# Mutating a nanobody against a phytocyanin domain

The surface this binder covers is a patch of strands and neighbouring loops, with aromatic rings and methionines among polar side chains. It belongs to a phytocyanin domain-containing protein from Oryzinae, and the sequence shown may be just one domain. Every structure and outcome here is computed; none comes from measurement.

Target sequence: MGVMGWPNYKPFRAGDVLLFKYKAGQHNVVVMRDPVAYSLCRQFPPNATTYSSGDDRVTLAHGMTFFLCNVSDHCTNGMMMVVTAS

Starting nanobody (VHH), 125 residues: QVQLQESGGGLVQAGGSLRLSCAASGRTSIIANAGWFRQAPGKEREFVATILLISGYTYYTDSVKGRFTISRDNAKNTVYLQMNSLKPDDTAVYYCAAVSFFILEEPSEDDFEYWGQGTQVTVSS

Co-folded model of the target and the binder:
């Protein structure tokens, strides 16, 4: 699960805030640190956090942070990403 | 900030193809989504396609699905719109747009922070 991004291939930093916008009810943003649950499009780790407001602000911690939408089949259709912050 | 410059517009016959380019400069590292809008004479500007730059996830308005493809080239800070099977109804000024938010579905133009000047695409019958 590589991270590729046109301007975002440079390192993120801990404390950076990612903003997610969508129509509430159509998606969510599940945030986790577990690569296995992420690769299976699951939300099981005790520290996973789900945002569903449609205007979510997620502050990055050091290291890898995994994001996905677990609505319907969105995750298996590619609505997922990983970010690494120093 | 971020500057966007479109190119590749022009005149083409119906059924033809064009590829639009949008080159970004400035603080491009903050951009999460890029996309294309278009404005036909006498109409409001409408969404065409968007791409989530970090993952490559794409979203299209229904009228262009299967005909248009949005893509990116990370090394060139450039977003493309490949337009195939063009119809006279595709005639418009096409605008590149960018934003620092992750947009997961069809956006409105008010969601975008940075805009290019537009490039004219004219499809003759």
């Amino acid at each position: 699960m590589g991270v590729m991004g046109w301007p975002n291939y440079k390192p993120f930093r801990a404390g950076d805030v990612l903003l997610f916008k969508y129509k509430a009810g159509q998606h969510n943003v599940v945030v986790m640190r577990d690569p296995v649950a992420y690769s299976l499009c699951r939300q099981f780790p005790p520290n996973a956090t789900t945002y569903s407001s449609g205007d979510d602000r997620v502050t990055l911690a050091h290291g890898m942070t995994f994001f996905l939408c677990n609505v319907s089949d969105h995750c298996t259709n590619g609505m997922m990403m990983v970010v690494t912050a120093s | 900030q971020v500057q966007l410059q479109e190119s590749g517009g022009g005149l083409v016959q119906a059924g033809g193809s064009l590829r639009l380019s949008c080159a970004a400069s400035g603080r491009t590292s903050i951009i999460a989504n890029a996309g294309w809008f278009r404005q036909a004479p006498g109409k409001e500007r409408e969404f065409v396609a968007t791409i989530l730059l970090i993952s490559g996830y794409t979203y299209y308005t229904d009228s262009v699905k299967g005909r248009f493809t949005i893509s990116r080239d990370n090394a060139k800070n450039t977003v493309y719109l490949q337009m195939n099977s063009l119809k006279p109804d595709d005639t418009a000024v096409y605008y590149c747009a960018a934003v620092s938010f992750f947009i997961l579905e069809e956006p409105s133009e008010d969601d975008f922070e940075y805009w290019g000047q537009g490039t004219q695409v004219t499809v003759s019958s």

Numbering runs sequentially along each chain, without an antibody scheme. All mutations are in the binder, and each trial is made on and compared with the current lead, the best design so far. At first that is the starting nanobody, whose position on the target cannot be modelled reliably.

## Trial 1: Leu104Ser

Binder Leu104, in CDR3, has no assignable contacts while the pose is uncertain. What consequence does Leu104Ser have for predicted binding?

Result: Predicted binding becomes weaker. The pose stays uncertain, so lost nonpolar surface is only a tentative explanation.

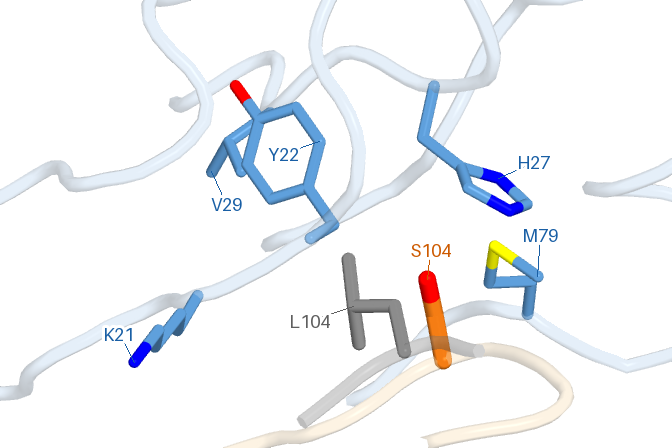
Leu104Ser near target Tyr22, His27 and Met79, with the old side chain gray, the new one orange and target residues blue. Throughout, dashed lines are the polar contacts of just the one model drawn; only those that persist from model to model count as bonds in the text.

## Trial 2: Glu105Leu

The partners of binder Glu105, also in CDR3, are likewise unknown. How does replacing this acid with leucine affect recognition of the target?

Result: Predicted recognition suffers. There is still no dependable pose, though the position may prefer a polar group.

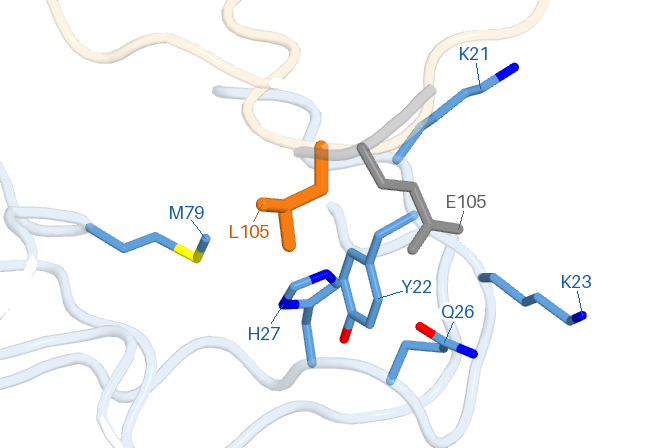
Glu105Leu beside target Tyr22, Lys23 and His27.

## Trial 3: Ile103Val

Binder Ile103, in CDR3, has no established contacts. Does the slightly smaller valine leave the target bound more firmly?

Result: No, it is modelled as bound about as firmly. This conservative swap leaves the pose unresolved and is not kept.

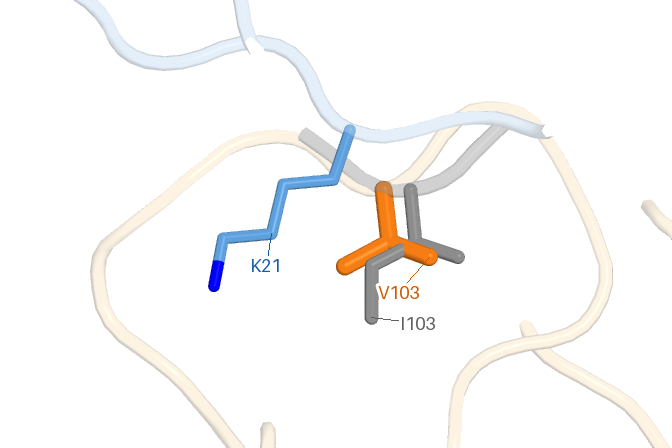
Ile103Val with target Lys21.

## Trial 4: Leu53Val

Binder Leu53, in CDR2, cannot yet be placed against the target. Is predicted binding lower or higher after Leu53Val?

Result: Neither; it is essentially the same. The binder's placement remains unclear, and the starting design stays the current lead.

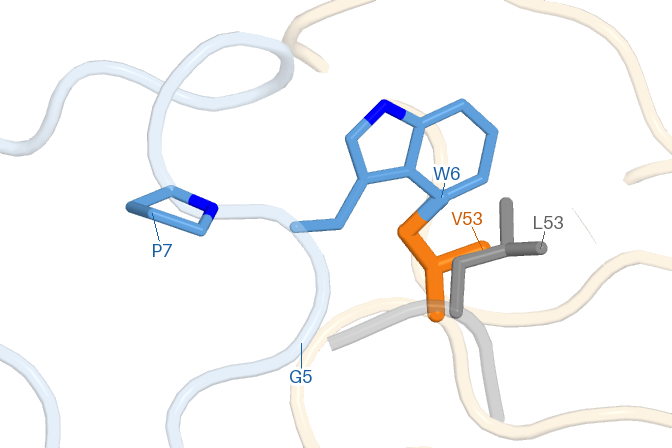
Leu53Val near target Gly5, Trp6 and Pro7.

## Trial 5: Phe101Tyr + Glu105Asp

Neither of these CDR3 residues has reliable contacts. Does adding a hydroxyl at 101 while shortening the acid at 105 make the binder bind better?

Result: Yes, predicted binding goes up, and both mutations enter the current lead. A credible pose emerges, with binder Tyr101 against target Leu19 and Lys21. Binder Asp105 meets target Tyr22 and His27 and hydrogen-bonds to the backbone of Lys23. A short acid may suit that backbone, but neither mutation is tested alone, so neither can take the credit.

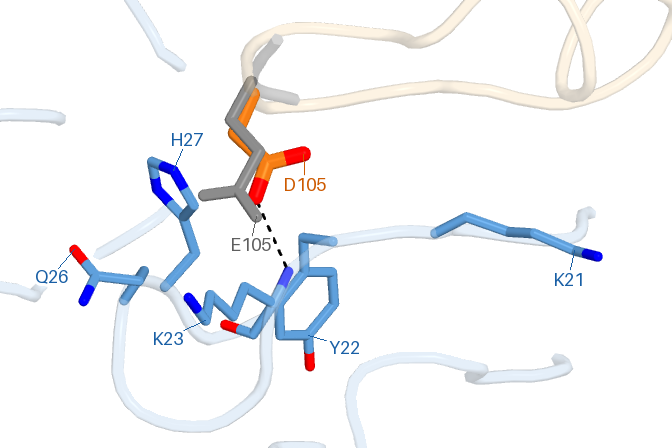
Glu105Asp, one of the paired mutations, beside target Tyr22, Lys23 and His27.

## Trial 6: Asn33Thr

Binder Asn33, in CDR1, makes no consistent contact with the target. Does Asn33Thr leave binding unchanged?

Result: No, predicted binding rises sharply, and Thr33 is carried forward. It has no consistent target contact either, and binder Leu104 stops touching target His27, so the contacts do not explain the gain. Branched threonine may favor a useful loop shape.

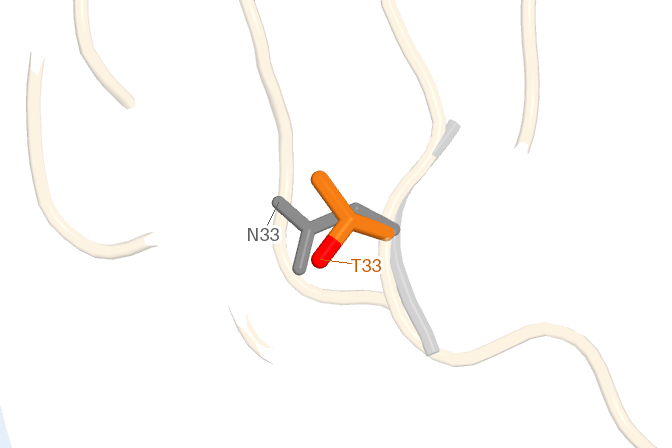
Asn33Thr, with no target residue near enough to be drawn.

## Trial 7: Leu104Asp

In the current lead, binder Leu104 nestles against target Phe20, Tyr22 and Met79, and its backbone hydrogen-bonds to that of Lys21. What does aspartate here do to predicted binding?

Result: Predicted binding becomes much weaker, and the pose is no longer trustworthy. Burying a charge among aromatic rings and methionine probably costs hydration with little in return.

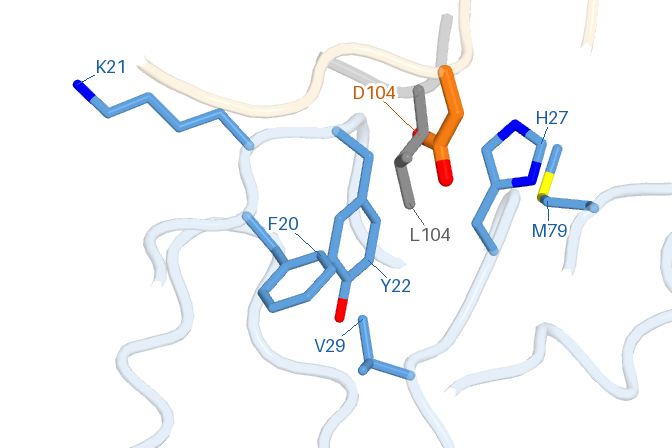
Leu104Asp among target Phe20, Tyr22 and Met79.

## Trial 8: Tyr57Glu

Binder Tyr57, in CDR2, lies over target Gly78 and Met79. What effect does Tyr57Glu have on recognition?

Result: Recognition is predicted to suffer. Glu57 still reaches target Met79 but loses Gly78. A flat ring likely covers the backbone exposed at glycine better than a flexible acid can.

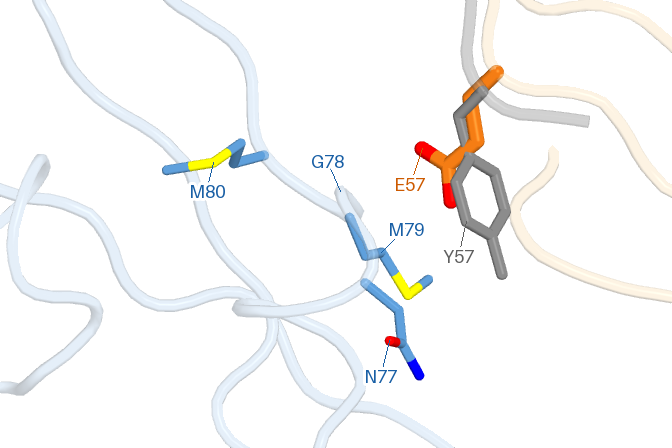
Tyr57Glu next to target Gly78 and Met79.

## Trial 9: Phe102Val

Binder Phe102, in CDR3, rests on target Leu18, Phe20 and Met81, and forms backbone hydrogen bonds with Leu19 and Lys21. Does valine hold the target more firmly?

Result: No, less firmly, by prediction. Val102 keeps the backbone bonds and touches target Phe20 and Met81, but no longer Leu18. It seems too short to cover this hydrophobic patch.

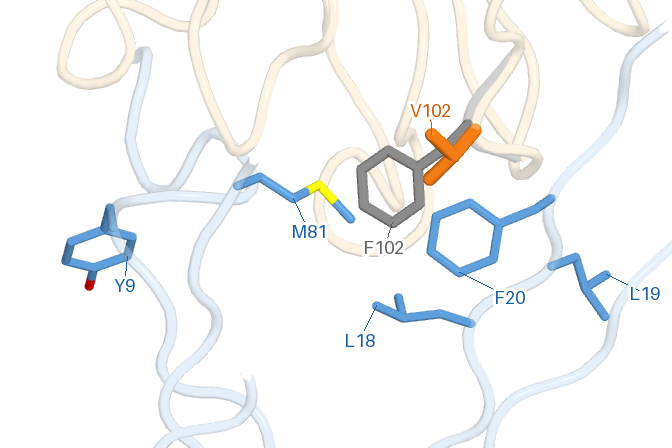
Phe102Val against target Leu18, Phe20 and Met81.

## Trial 10: Ile30Thr

Binder Ile30, in CDR1, only grazes target Tyr9. Is predicted binding lower or higher with the more polar threonine?

Result: Neither; it is about the same, and Ile30 stays. Thr30 has no lasting target contact, suggesting that the original touch contributes little.

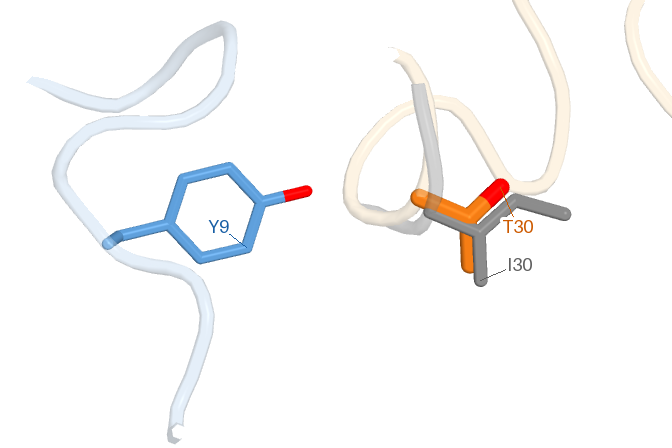
Ile30Thr near target Tyr9.

## Trial 11: Tyr57Gly + Asp105His

Binder Tyr57 covers target Gly78 and Met79, while binder Asp105 adjoins target Tyr22 and His27 and bonds to the Lys23 backbone. Do glycine and histidine in their places improve binding?

Result: No, predicted binding is far worse, and the binder can no longer be placed with confidence. Glycine removes a ring and histidine replaces a compact acid with a bulkier group; either or both could be responsible.

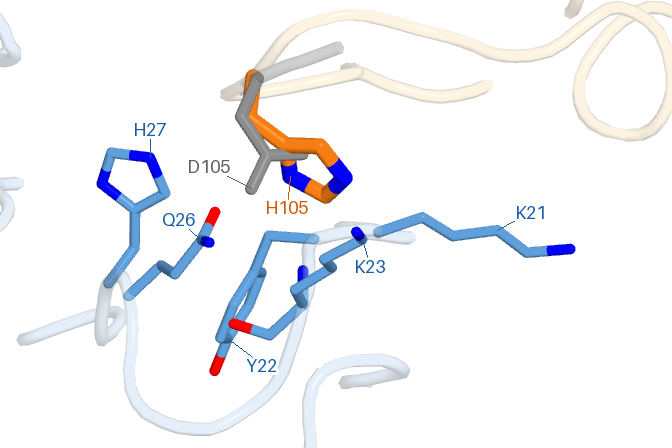
Asp105His, one of the paired mutations, near target Tyr22, Lys23 and His27.

## Trial 12: Phe102Asp

Binder Phe102 spans target Leu18, Phe20 and Met81, its backbone paired with Leu19 and Lys21. Does aspartate here leave binding unchanged?

Result: No, predicted binding falls steeply. Asp102 retains the backbone bonds, but of the hydrophobic patch it touches only Phe20. Elsewhere, binder Leu104 gains contact and a backbone hydrogen bond with target His27, while binder Asp105 loses His27 and binder Ser29 loses target Tyr9. Aspartate probably adds the cost of a buried charge to the lost coverage seen with valine.

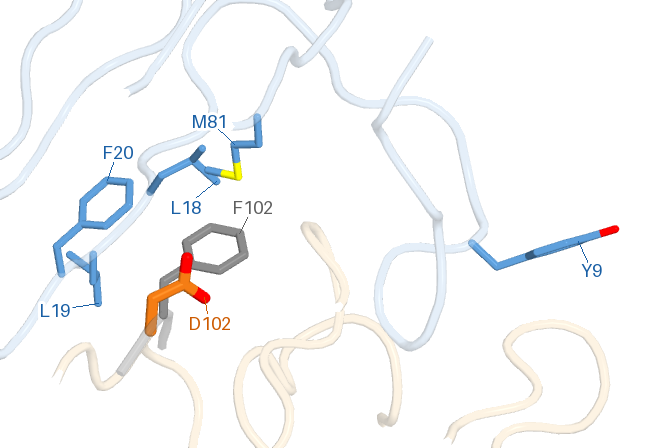
Phe102Asp facing target Leu18, Phe20 and Met81.

## Trial 13: Ile30Tyr

Binder Ile30 just brushes target Tyr9. What consequence does a large aromatic side chain here have for binding?

Result: Essentially none is predicted, so the current lead stands. Tyr30 skims target Lys10, which binder Ser29 stops touching. With threonine also neutral, this looks like a tolerant position at the rim.

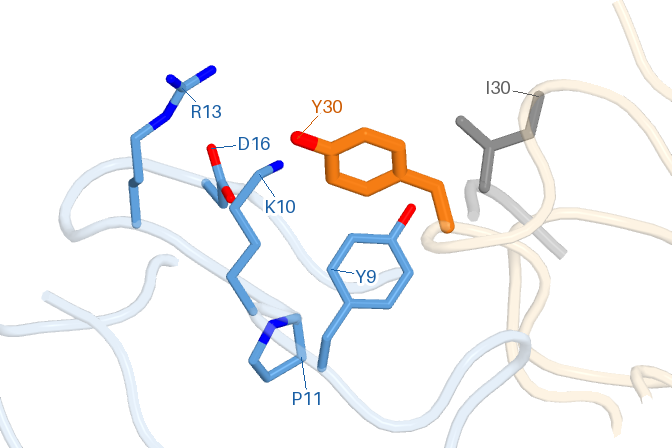
Ile30Tyr near target Tyr9, Lys10 and Pro11.

## Trial 14: Leu104Arg

Binder Leu104 sits among target Phe20, Tyr22 and Met79, with a backbone bond to Lys21. How does a long, positive side chain affect recognition?

Result: Predicted recognition suffers badly. Arg104 keeps the backbone bond and its contacts with target Phe20 and Met79, trades Tyr22 for His27, and hydrogen-bonds to the Asn28 backbone. That new bond apparently cannot pay for placing a charge in a largely nonpolar site.

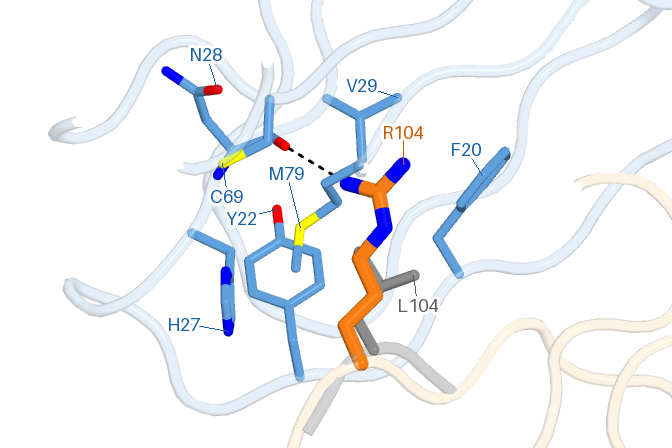
Leu104Arg among target Phe20, His27, Asn28 and Met79.

## Trial 15: Ala34Met

Binder Ala34, in CDR1, has no regular contact with the target. Does methionine leave the target bound more firmly?

Result: Yes, more firmly in the model, and Met34 joins the current lead. It reaches target Trp6, while binder Ala24 loses touch with that residue. The long, flexible side chain plausibly fits against the indole ring where alanine falls short.

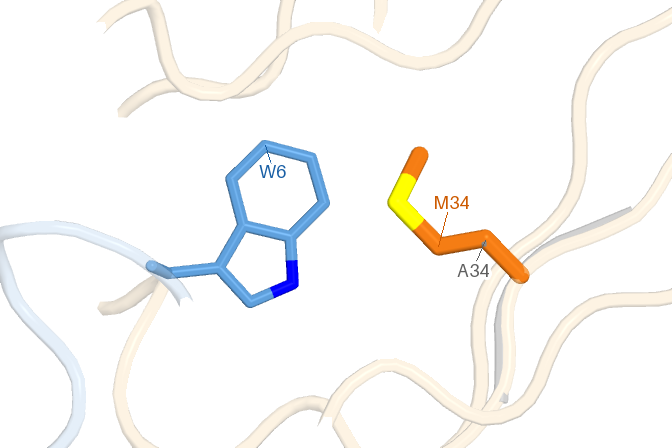
Ala34Met with target Trp6.

## Trial 16: Leu104Phe

Binder Leu104 contacts target Phe20, Tyr22 and Met79 and pairs with the Lys21 backbone. Is predicted binding lower or higher with phenylalanine, which is larger but still nonpolar?

Result: Lower. Phe104 keeps those interactions and adds target Val29, and binder Asp111 gains a salt bridge with target Lys21. The contacts do not account for the decline; the rigid ring may fit less comfortably than leucine.

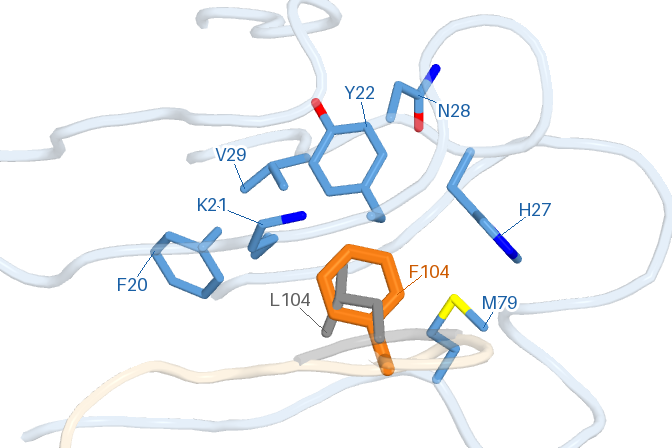
Leu104Phe among target Phe20, Tyr22, Val29 and Met79.

## The best design

The best design comes from trial 15 and carries Asn33Thr + Ala34Met + Phe101Tyr + Glu105Asp. It is predicted to bind far better than the start, with a confidently modelled interface.

Final sequence: QVQLQESGGGLVQAGGSLRLSCAASGRTSIIATMGWFRQAPGKEREFVATILLISGYTYYTDSVKGRFTISRDNAKNTVYLQMNSLKPDDTAVYYCAAVSYFILDEPSEDDFEYWGQGTQVTVSS

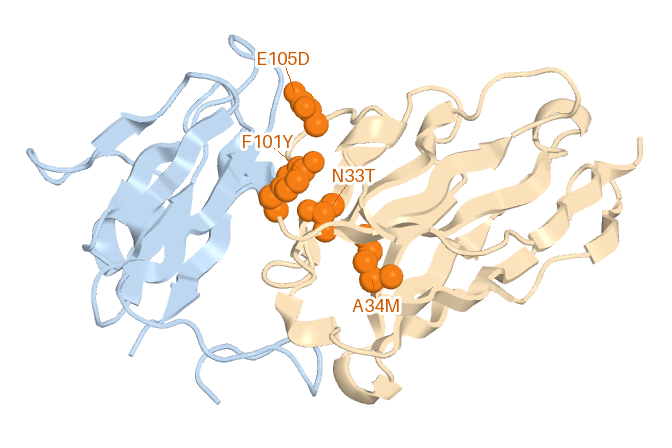
The whole final complex, with the target pale blue, the binder pale orange and side chains that differ from the start as orange spheres.

## What this target wants from a binder

The predictions favor a CDR3 that pairs its backbone with the target strand at Leu19 and Lys21 and covers the nonpolar surface alongside. Binder position 102 does best with a large hydrophobic side chain, phenylalanine, over target Leu18, Phe20 and Met81. Position 104 prefers leucine against target Phe20, Tyr22 and Met79. Binder Tyr101 and Asp105 flank these anchors and are supported only as a pair.

Beyond CDR3, the models favor a ring at binder position 57 over target Gly78 and Met79, methionine at 34 against target Trp6, and threonine at 33, whose benefit seems indirect. Binder Leu53, Asn77 and Val79 also surround target Trp6, and binder Ile54 meets target Tyr9, Phe12 and Met81, though their importance is not established. Binder position 30 tolerates both replacements tried.

The predictions argue against charge at binder positions 57, 102 and 104, against shrinking the side chain at 102, and against a bulkier ring at 104. An extra hydrogen bond or salt bridge is not expected to make up for a poor fit at these anchors.